# Substitutions in a minibinder against a Demequina FMN-binding negative transcriptional regulator

The target is the FMN-binding negative transcriptional regulator from Demequina.

Target sequence: MYVPRFNVMQADAVREFVSAVGAAQLVTVGRDGAPQATQVPILWHAGVVEAHLALQNPHVEHLQDGQEALLIVAGPQAYVTPRWYAAKERHGRVVPTWNYSTVQLRGTVTVKRDLEWLRRSVTRLSDAHESHEPQPWGVDEAPEAFIDGQLRGVVGVEIAVTEVYAKDKLSQNKSATDRAVVMDGLAARGGESAAVADRMRSHEEETHRGRSERGDS

Starting binder: MYHYKLTPEEVEVNAAFREAAIRRAERAGPRGAQRVYREADDALEYARRRYPSAEEQRRYLSPYMR

In silico complex, binder last:
């Protein structure tokens, strides 16, 4: 994935973004050459991604050790109309686009069928997501036999991450005036468009803080 | 920002570090494991950004691998 300079997500924000989205499309190409994709909750930690699929998912038949996987972590996305730009009225040299955020992780698959690995993995996954809850739920709150029954219905994957791409496309190449009208327009639409506006606003605040050294470049 | 791709040598370093991080997380117990993994992720990222070779990265990461 080509990532222009304006569209680069900050390094420490990449892990935060993946954690906040919490799920990805797991893409693999099986022996028949056809891509398979499954939306799965993920945990990215210590250089690996952990996930699991239902045993009945046809994708499982195409998983194998050593296989390359692509994980697509999609953030919010929205259409940006050129009607909003001040430049539209000045010279008309504006085009429509989409604003969006995404992270792609590539790595090597290891298929995990061991019950103890699966138990530890789902515990880690649930604990990570539950850490933000007022009263976190734990796997130990469910009967052990019930949990074991559920685990026999899944296949795990461990993906050793070898390559990361991250991209924010948030109108960074536009003037401050045009960014402001885009944020306002997206916020007014609500829903996913408002989520894009929120990301744009966070990016504006980061840029305004200026992280510059004393100009010692 | 962000794009990186590990060399085969860096993959080996990361695999060894990951195994050590898992053992440390297990010793820390359920309540400490998240902290151990967060520290491991930070160390891996720092080593990759600061040191150009797998050998230098391994040297930096060595204290974390006990």
């Amino acid at each position: 994935m080509y990532v222009p300079r304006f569209n680069v997500m900050q390094a420490d924000a990449v892990r935060e973004f993946v954690s906040a989205v919490g799920a990805a499309q797991l893409v693999t190409v099986g022996r028949d050459g056809a891509p398979q994709a499954t939306q799965v909750p993920i945990l990215w930690h210590a250089g690996v991604v952990e996930a699991h699929l239902a045993l009945q998912n046809p994708h499982v038949e195409h998983l194998q050790d050593g296989q390359e996987a692509l994980l697509i972590v999609a953030g919010p996305q929205a259409y940006v109309t050129p009607r909003w730009y001040a430049a539209k009225e000045r010279h008309g040299r504006v085009v429509p686009t989409w604003n969006y955020s995404t992270v792609q992780l590539r790595g090597t698959v290891t298929v995990k069928r061991d019950l103890e690995w699966l138990r530890r993995s789902v515990t880690r996954l649930s604990d990570a997501h539950e850490s933000h809850e007022p009263q976190p739920w734990g796997v130990d709150e469910a009967p052990e036999a019930f949990i074991d029954g559920q685990l026999r219905g899944v296949v795990g994957v461990e993906i050793a991450v070898t390559e990361v791409y991250a991209k924010d496309k948030l109108s960074q190449n536009k003037s401050a005036t045009d960014r402001a009208v885009v944020m306002d327009g997206l916020a007014a639409r609500g829903g996913e468009s408002a989520a894009v506006a929120d990301r744009m606003r966070s990016h504006e605040e980061e840029t305004h803080r200026g992280r510059s050294e004393r100009g010692d470049s | 920002m962000y794009h990186y791709k590990l060399t085969p040598e860096e993959v080996e370093v990361n695999a060894a570090f990951r195994e050590a991080a898992i053992r440390r997380a297990e010793r820390a117990g359920p309540r400490g494991a998240q902290r151990v993994y967060r520290e491991a992720d930070d160390a891996l990222e720092y080593a990759r950004r600061r040191y150009p070779s797998a050998e230098e990265q391994r040297r930096y990461l060595s204290p974390y691998m006990r």

All structures and outcomes here are computational predictions, assessed at the binding interface rather than measured.

## Candidate 1: E26L+D41T

Placed in the starting design, E26L+D41T shifts predicted binding very unfavorably. Binder D41, in helix 2, originally rests against target R15 and H45 and hydrogen-bonds to the backbone of target A46. Binder E26, in helix 1, only grazes target R120. The candidate has no reliable docking position, and neither substitution can be blamed separately. The starting design remains the running best.

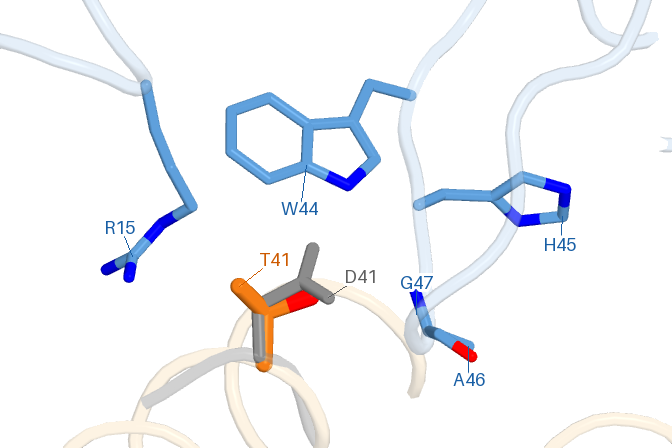
D41T laid onto the earlier design's pose, with the old side chain gray, the new one orange, and target residues including R15, H45 and A46 blue. Each close-up shows one of several predicted models, with close polar atoms joined by dashes; only those that persist from model to model count as bonds in the text.

## Candidate 2: D41Q+D42Y

Once D41Q+D42Y is made, the binder is expected to grip more loosely than the running best. Glutamine lengthens binder position 41 and removes its negative charge beside target R15, while tyrosine adds bulk at a neighbor that had no stable target contact. The new arrangement is too uncertain to interpret, and both substitutions are dropped.

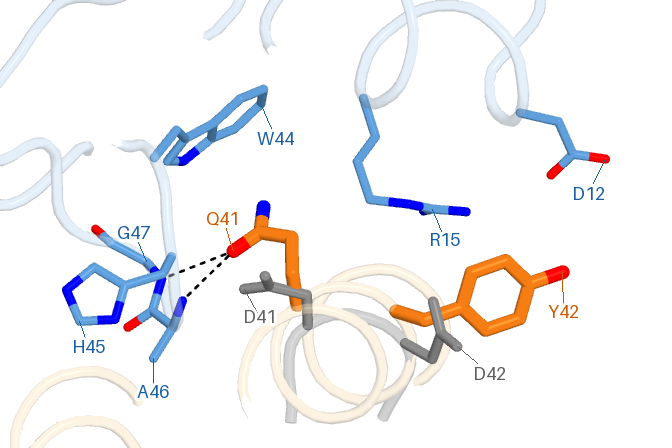
D41Q+D42Y, shown with target D12, R15, H45 and A46.

## Candidate 3: F17V+E45D

F17V+E45D is predicted to be affinity-enhancing. Binder position 17, in helix 1, makes no lasting target contact before or after. In helix 2, the shorter D45 keeps the salt bridge to target R15 and now also lies against it, despite the nearby negative charge of target D12. Binder R18 gains contact with target A46. A snugger acid–arginine pair may explain the gain, though this candidate cannot separate the substitutions. Both enter the running best.

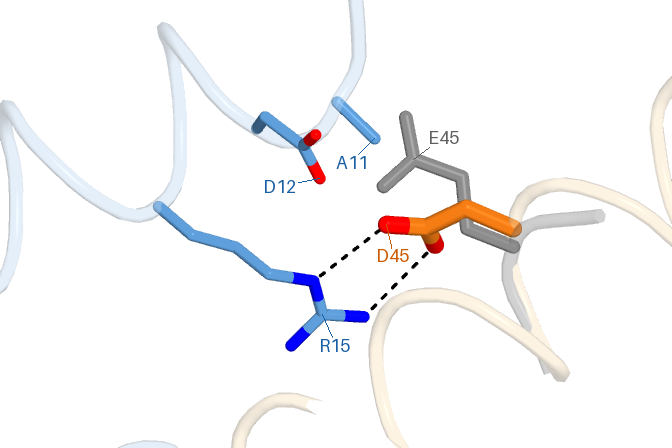
E45D, shown with target A11, D12 and R15.

## Candidate 4: Y4P+D41R

If Y4P+D41R goes ahead, the running best is predicted to remain the far better binder. Binder Y4, in the strand, forms a backbone hydrogen bond with target V164, and proline, lacking an amide hydrogen, generally suits strands poorly. Binder D41 now has a salt bridge to target R15, so arginine would put like charges together. Either could be damaging, but no dependable pose emerges to show which.

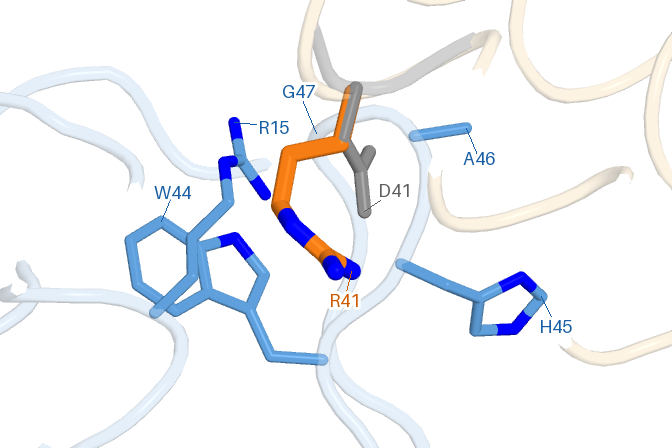
D41R laid onto the earlier design's pose, with target R15, H45 and A46.

## Candidate 5: D41L

With D41L alone, the modelled interface is likely far worse than that of the running best. Leucine branches like aspartate but offers neither a charge for target R15 nor a side-chain acceptor for the backbone of target A46. The binder cannot be placed reliably, which suggests that these polar contacts anchor it. D41 stays.

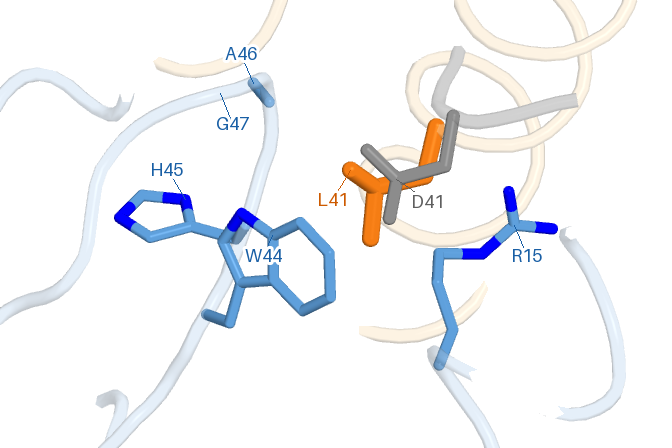
D41L, shown with target R15, H45 and A46.

## Candidate 6: D41Y

Introducing D41Y moves computed binding sharply in the unfavorable direction, and it is discarded. Tyrosine can hydrogen-bond, but it is bulky and uncharged, and the docking is again uncertain. Taken with the other replacements, this suggests that the site between target R15 and A46 prefers a short, acidic side chain.

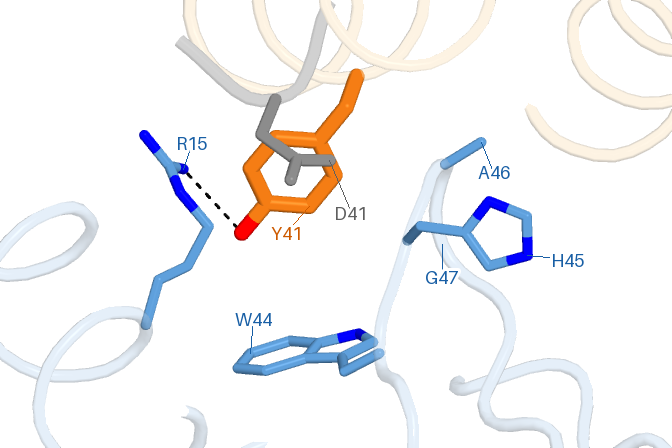
D41Y, shown with target R15, W44, H45 and A46.

## Candidate 7: R49Q

With R49Q made, the binder is predicted to hold the target more tightly, and it becomes the running best. Binder position 49, in helix 2, only brushes target A11 as either residue, so the contacts do not explain the gain.

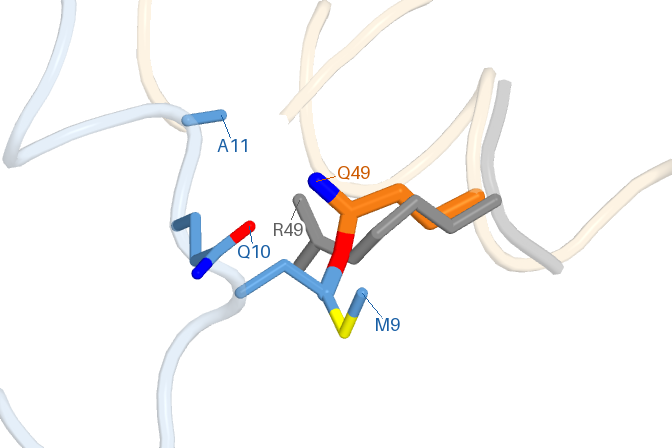
R49Q, shown with target M9, Q10 and A11.

## Candidate 8: N14D+Y37H

The prediction classes N14D+Y37H as strongly affinity-reducing. Binder N14, in helix 1, lightly touches the target loop at A46 and G47, while binder Y37, in helix 2, leans on target H45. The pair adds a charge by the loop and shrinks the aromatic ring. Without a trustworthy pose the cause stays open, and neither is kept.

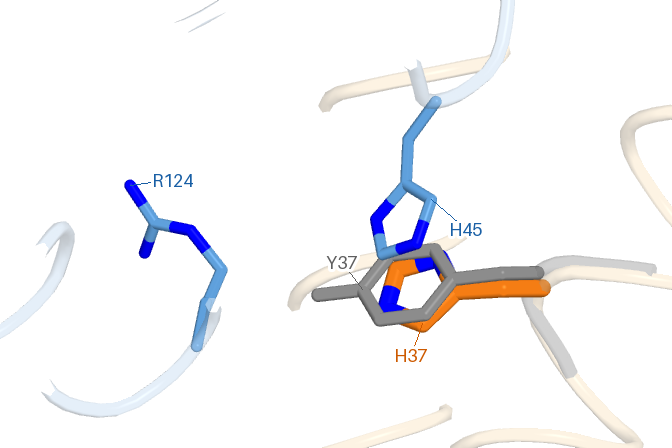
Y37H, shown with target H45 and R124.

## Candidate 9: Q34N+R48V

Should Q34N+R48V go ahead, the running best is expected to stay far ahead as a binder. Both positions lie in binder helix 2, where Q34 rests on target A128 and R48 skims target A11. Asparagine may be too short to reach, and both new residues favor helices less than the old ones. These are only inferences, since the candidate's placement is unresolved.

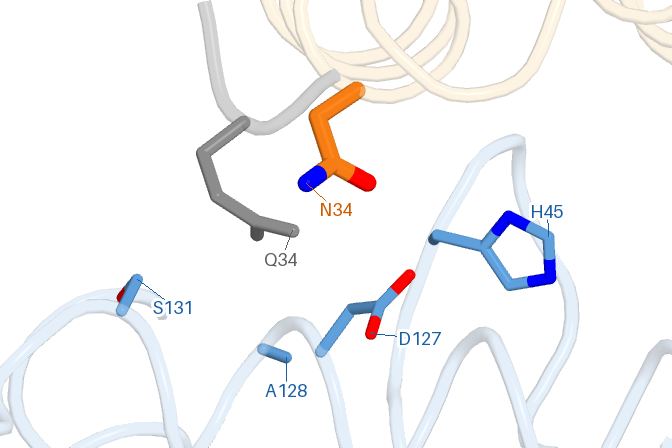
Q34N, shown with target H45, D127, A128 and S131.

## Candidate 10: Y4L+E26A

The computed interface for Y4L+E26A is likely much poorer than the running best's, so the pair is set aside. Binder L4 preserves both the backbone hydrogen bond and the packing with target V164. Binder E26, however, by now forms salt bridges with target R120 and R124, and alanine loses them. That is the visible loss, though removing the ring at position 4 may also cost something.

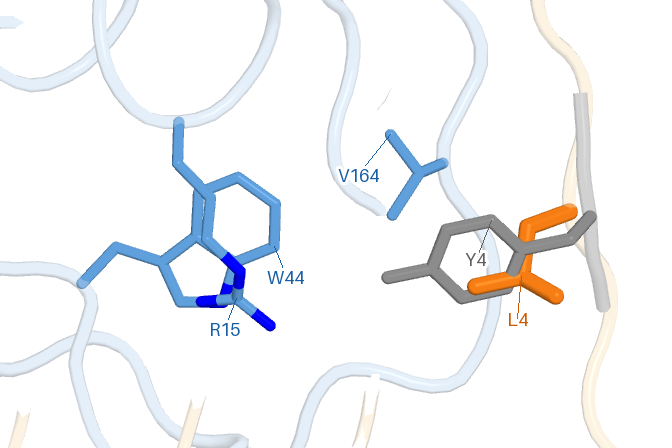
Y4L, shown with target R15, W44 and V164.

## Candidate 11: D45E

Placed in the running best, D45E shifts predicted binding unfavorably. Glutamate still touches target A11 but gives up aspartate's packing and salt bridge with target R15, and binder Y2 loses contact with target Q10. This reversal isolates position 45 and supports keeping aspartate. Glutamate does form that bridge in the starting design, so the difference is probably one of fit.

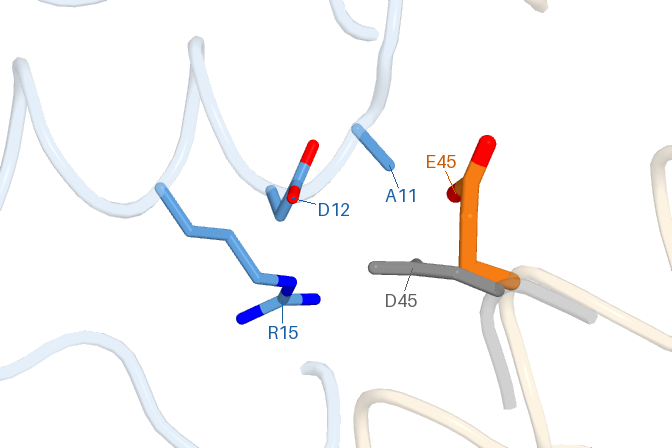
D45E, shown with target A11, D12 and R15.

## Candidate 12: Y37L

Once Y37L is made, the modelled grip is looser than that of the running best. Leucine still meets target H45, and binder D41 gains a hydrogen bond to the backbone of target G47. However, binder R18 loses its salt bridge to target E158, and binder Q34 leaves target A128. Tyrosine, which is retained, may help seat both helices.

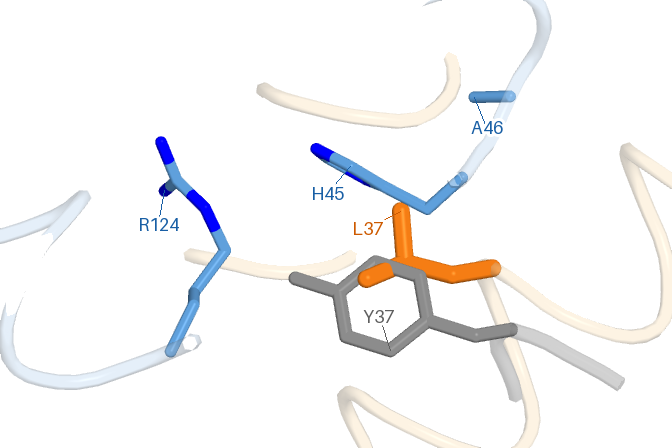
Y37L, shown with target H45, A46 and R124.

## Candidate 13: E26R+Y37H

E26R+Y37H is computed to be severely affinity-reducing and is not carried forward. Arginine at binder position 26 replaces the acid paired with target R120 and R124, plausibly turning attraction into repulsion. Histidine again changes the ring facing target H45. With no credible pose, their effects cannot be disentangled.

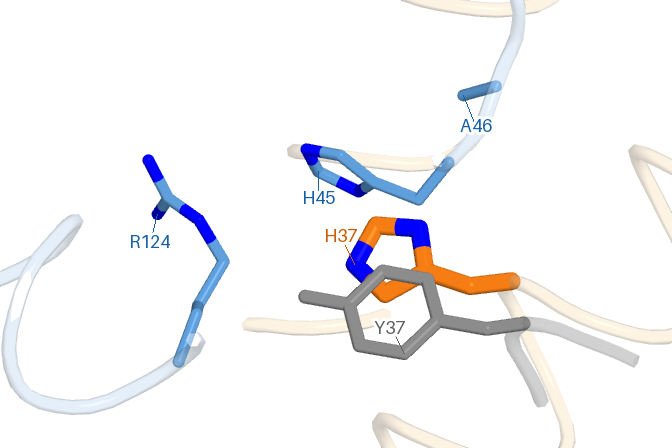
Y37H, shown with target H45, A46 and R124.

## Candidate 14: A15Q

If A15Q goes ahead, the running best is predicted to be outperformed by a wide margin. Binder A15, in helix 1, has no consistent target contact, whereas the longer glutamine reaches target A160. Binder V11, N14 and R18 also gain contacts with target T162, G47 and H45, respectively, although binder Y2 loses target Q10. Helix 1 seems to settle more fully against the target's strands. This candidate becomes the running best.

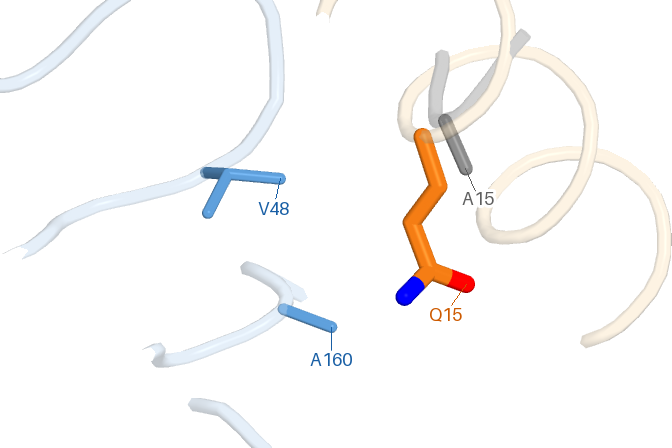
A15Q, shown with target V48 and A160.

## Candidate 15: V17I+R48H

For V17I+R48H, the predicted interface is likely worse than that of the running best. Locally, both look helpful: binder I17 makes fuller contact with target A46, and H48 removes a positive charge near target R15. Yet binder M1 loses target Y165, and binder H3 loses its hydrogen bond and packing with target E163. These distant losses may outweigh the local gains, and the pair is dropped.

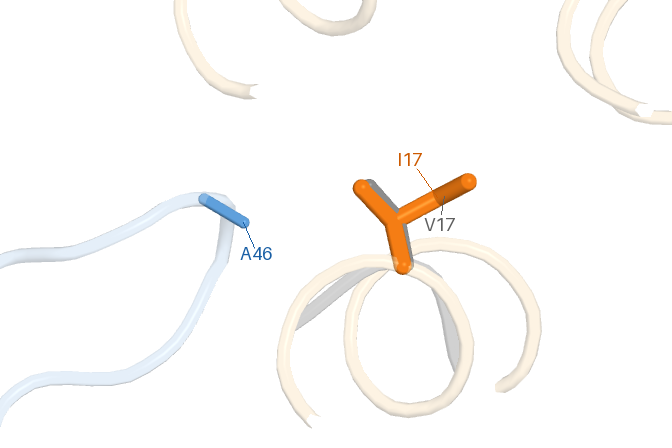
V17I, shown with target A46.

## Candidate 16: R18Y+R50K

Added to the running best, R18Y+R50K shifts predicted binding favorably, and both are kept. Binder R18 forms salt bridges with target E50 and E158 but sits near the like-charged target R124. Tyrosine keeps contact with target H45 and V48, lies against and hydrogen-bonds to target E50, and avoids that repulsion. This may compensate for the lost bridges and for lost packing of binder positions 14, 15 and 18 on target G47, A160 and A46, respectively. Binder position 50, in helix 2, has no persistent target contact either way, but a contribution cannot be excluded.

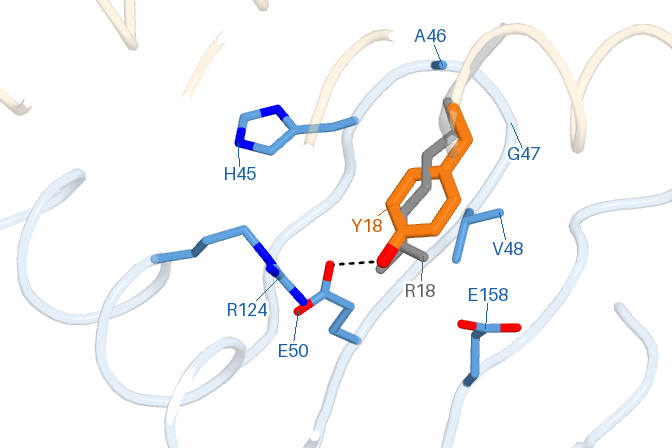
R18Y, shown with target H45, V48, E50, R124 and E158.

## The final design

The overall best carries A15Q+F17V+R18Y+E45D+R49Q+R50K. It is predicted to bind far better than the starting design, with a confidently modelled interface.

Final binder: MYHYKLTPEEVEVNQAVYEAAIRRAERAGPRGAQRVYREADDALDYARQKYPSAEEQRRYLSPYMR

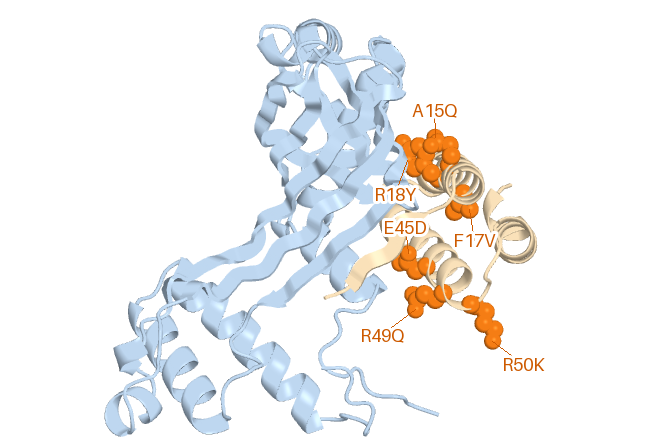
The whole final complex, with the target pale blue, the binder pale orange, and side chains that differ from the start as orange spheres.

## What this target wants from a binder

The predictions favor a binder strand whose Y2, Y4 and L6 pair through their backbones with target A166, V164 and T162. They favor acids facing the target's arginines: short aspartates at binder positions 41 and 45 for target R15, and probably E26 for target R120 and R124. Around target H45 they favor tyrosine at binder position 37 and, less certainly, 18. At binder position 15 they prefer the reach of glutamine, which ends up hydrogen-bonded to target E158.

They argue against replacing binder D41, lengthening D45 or exchanging Y37 for leucine. Proline in the strand and loss of the acid at position 26 also look unfavorable, although that evidence comes only from paired substitutions.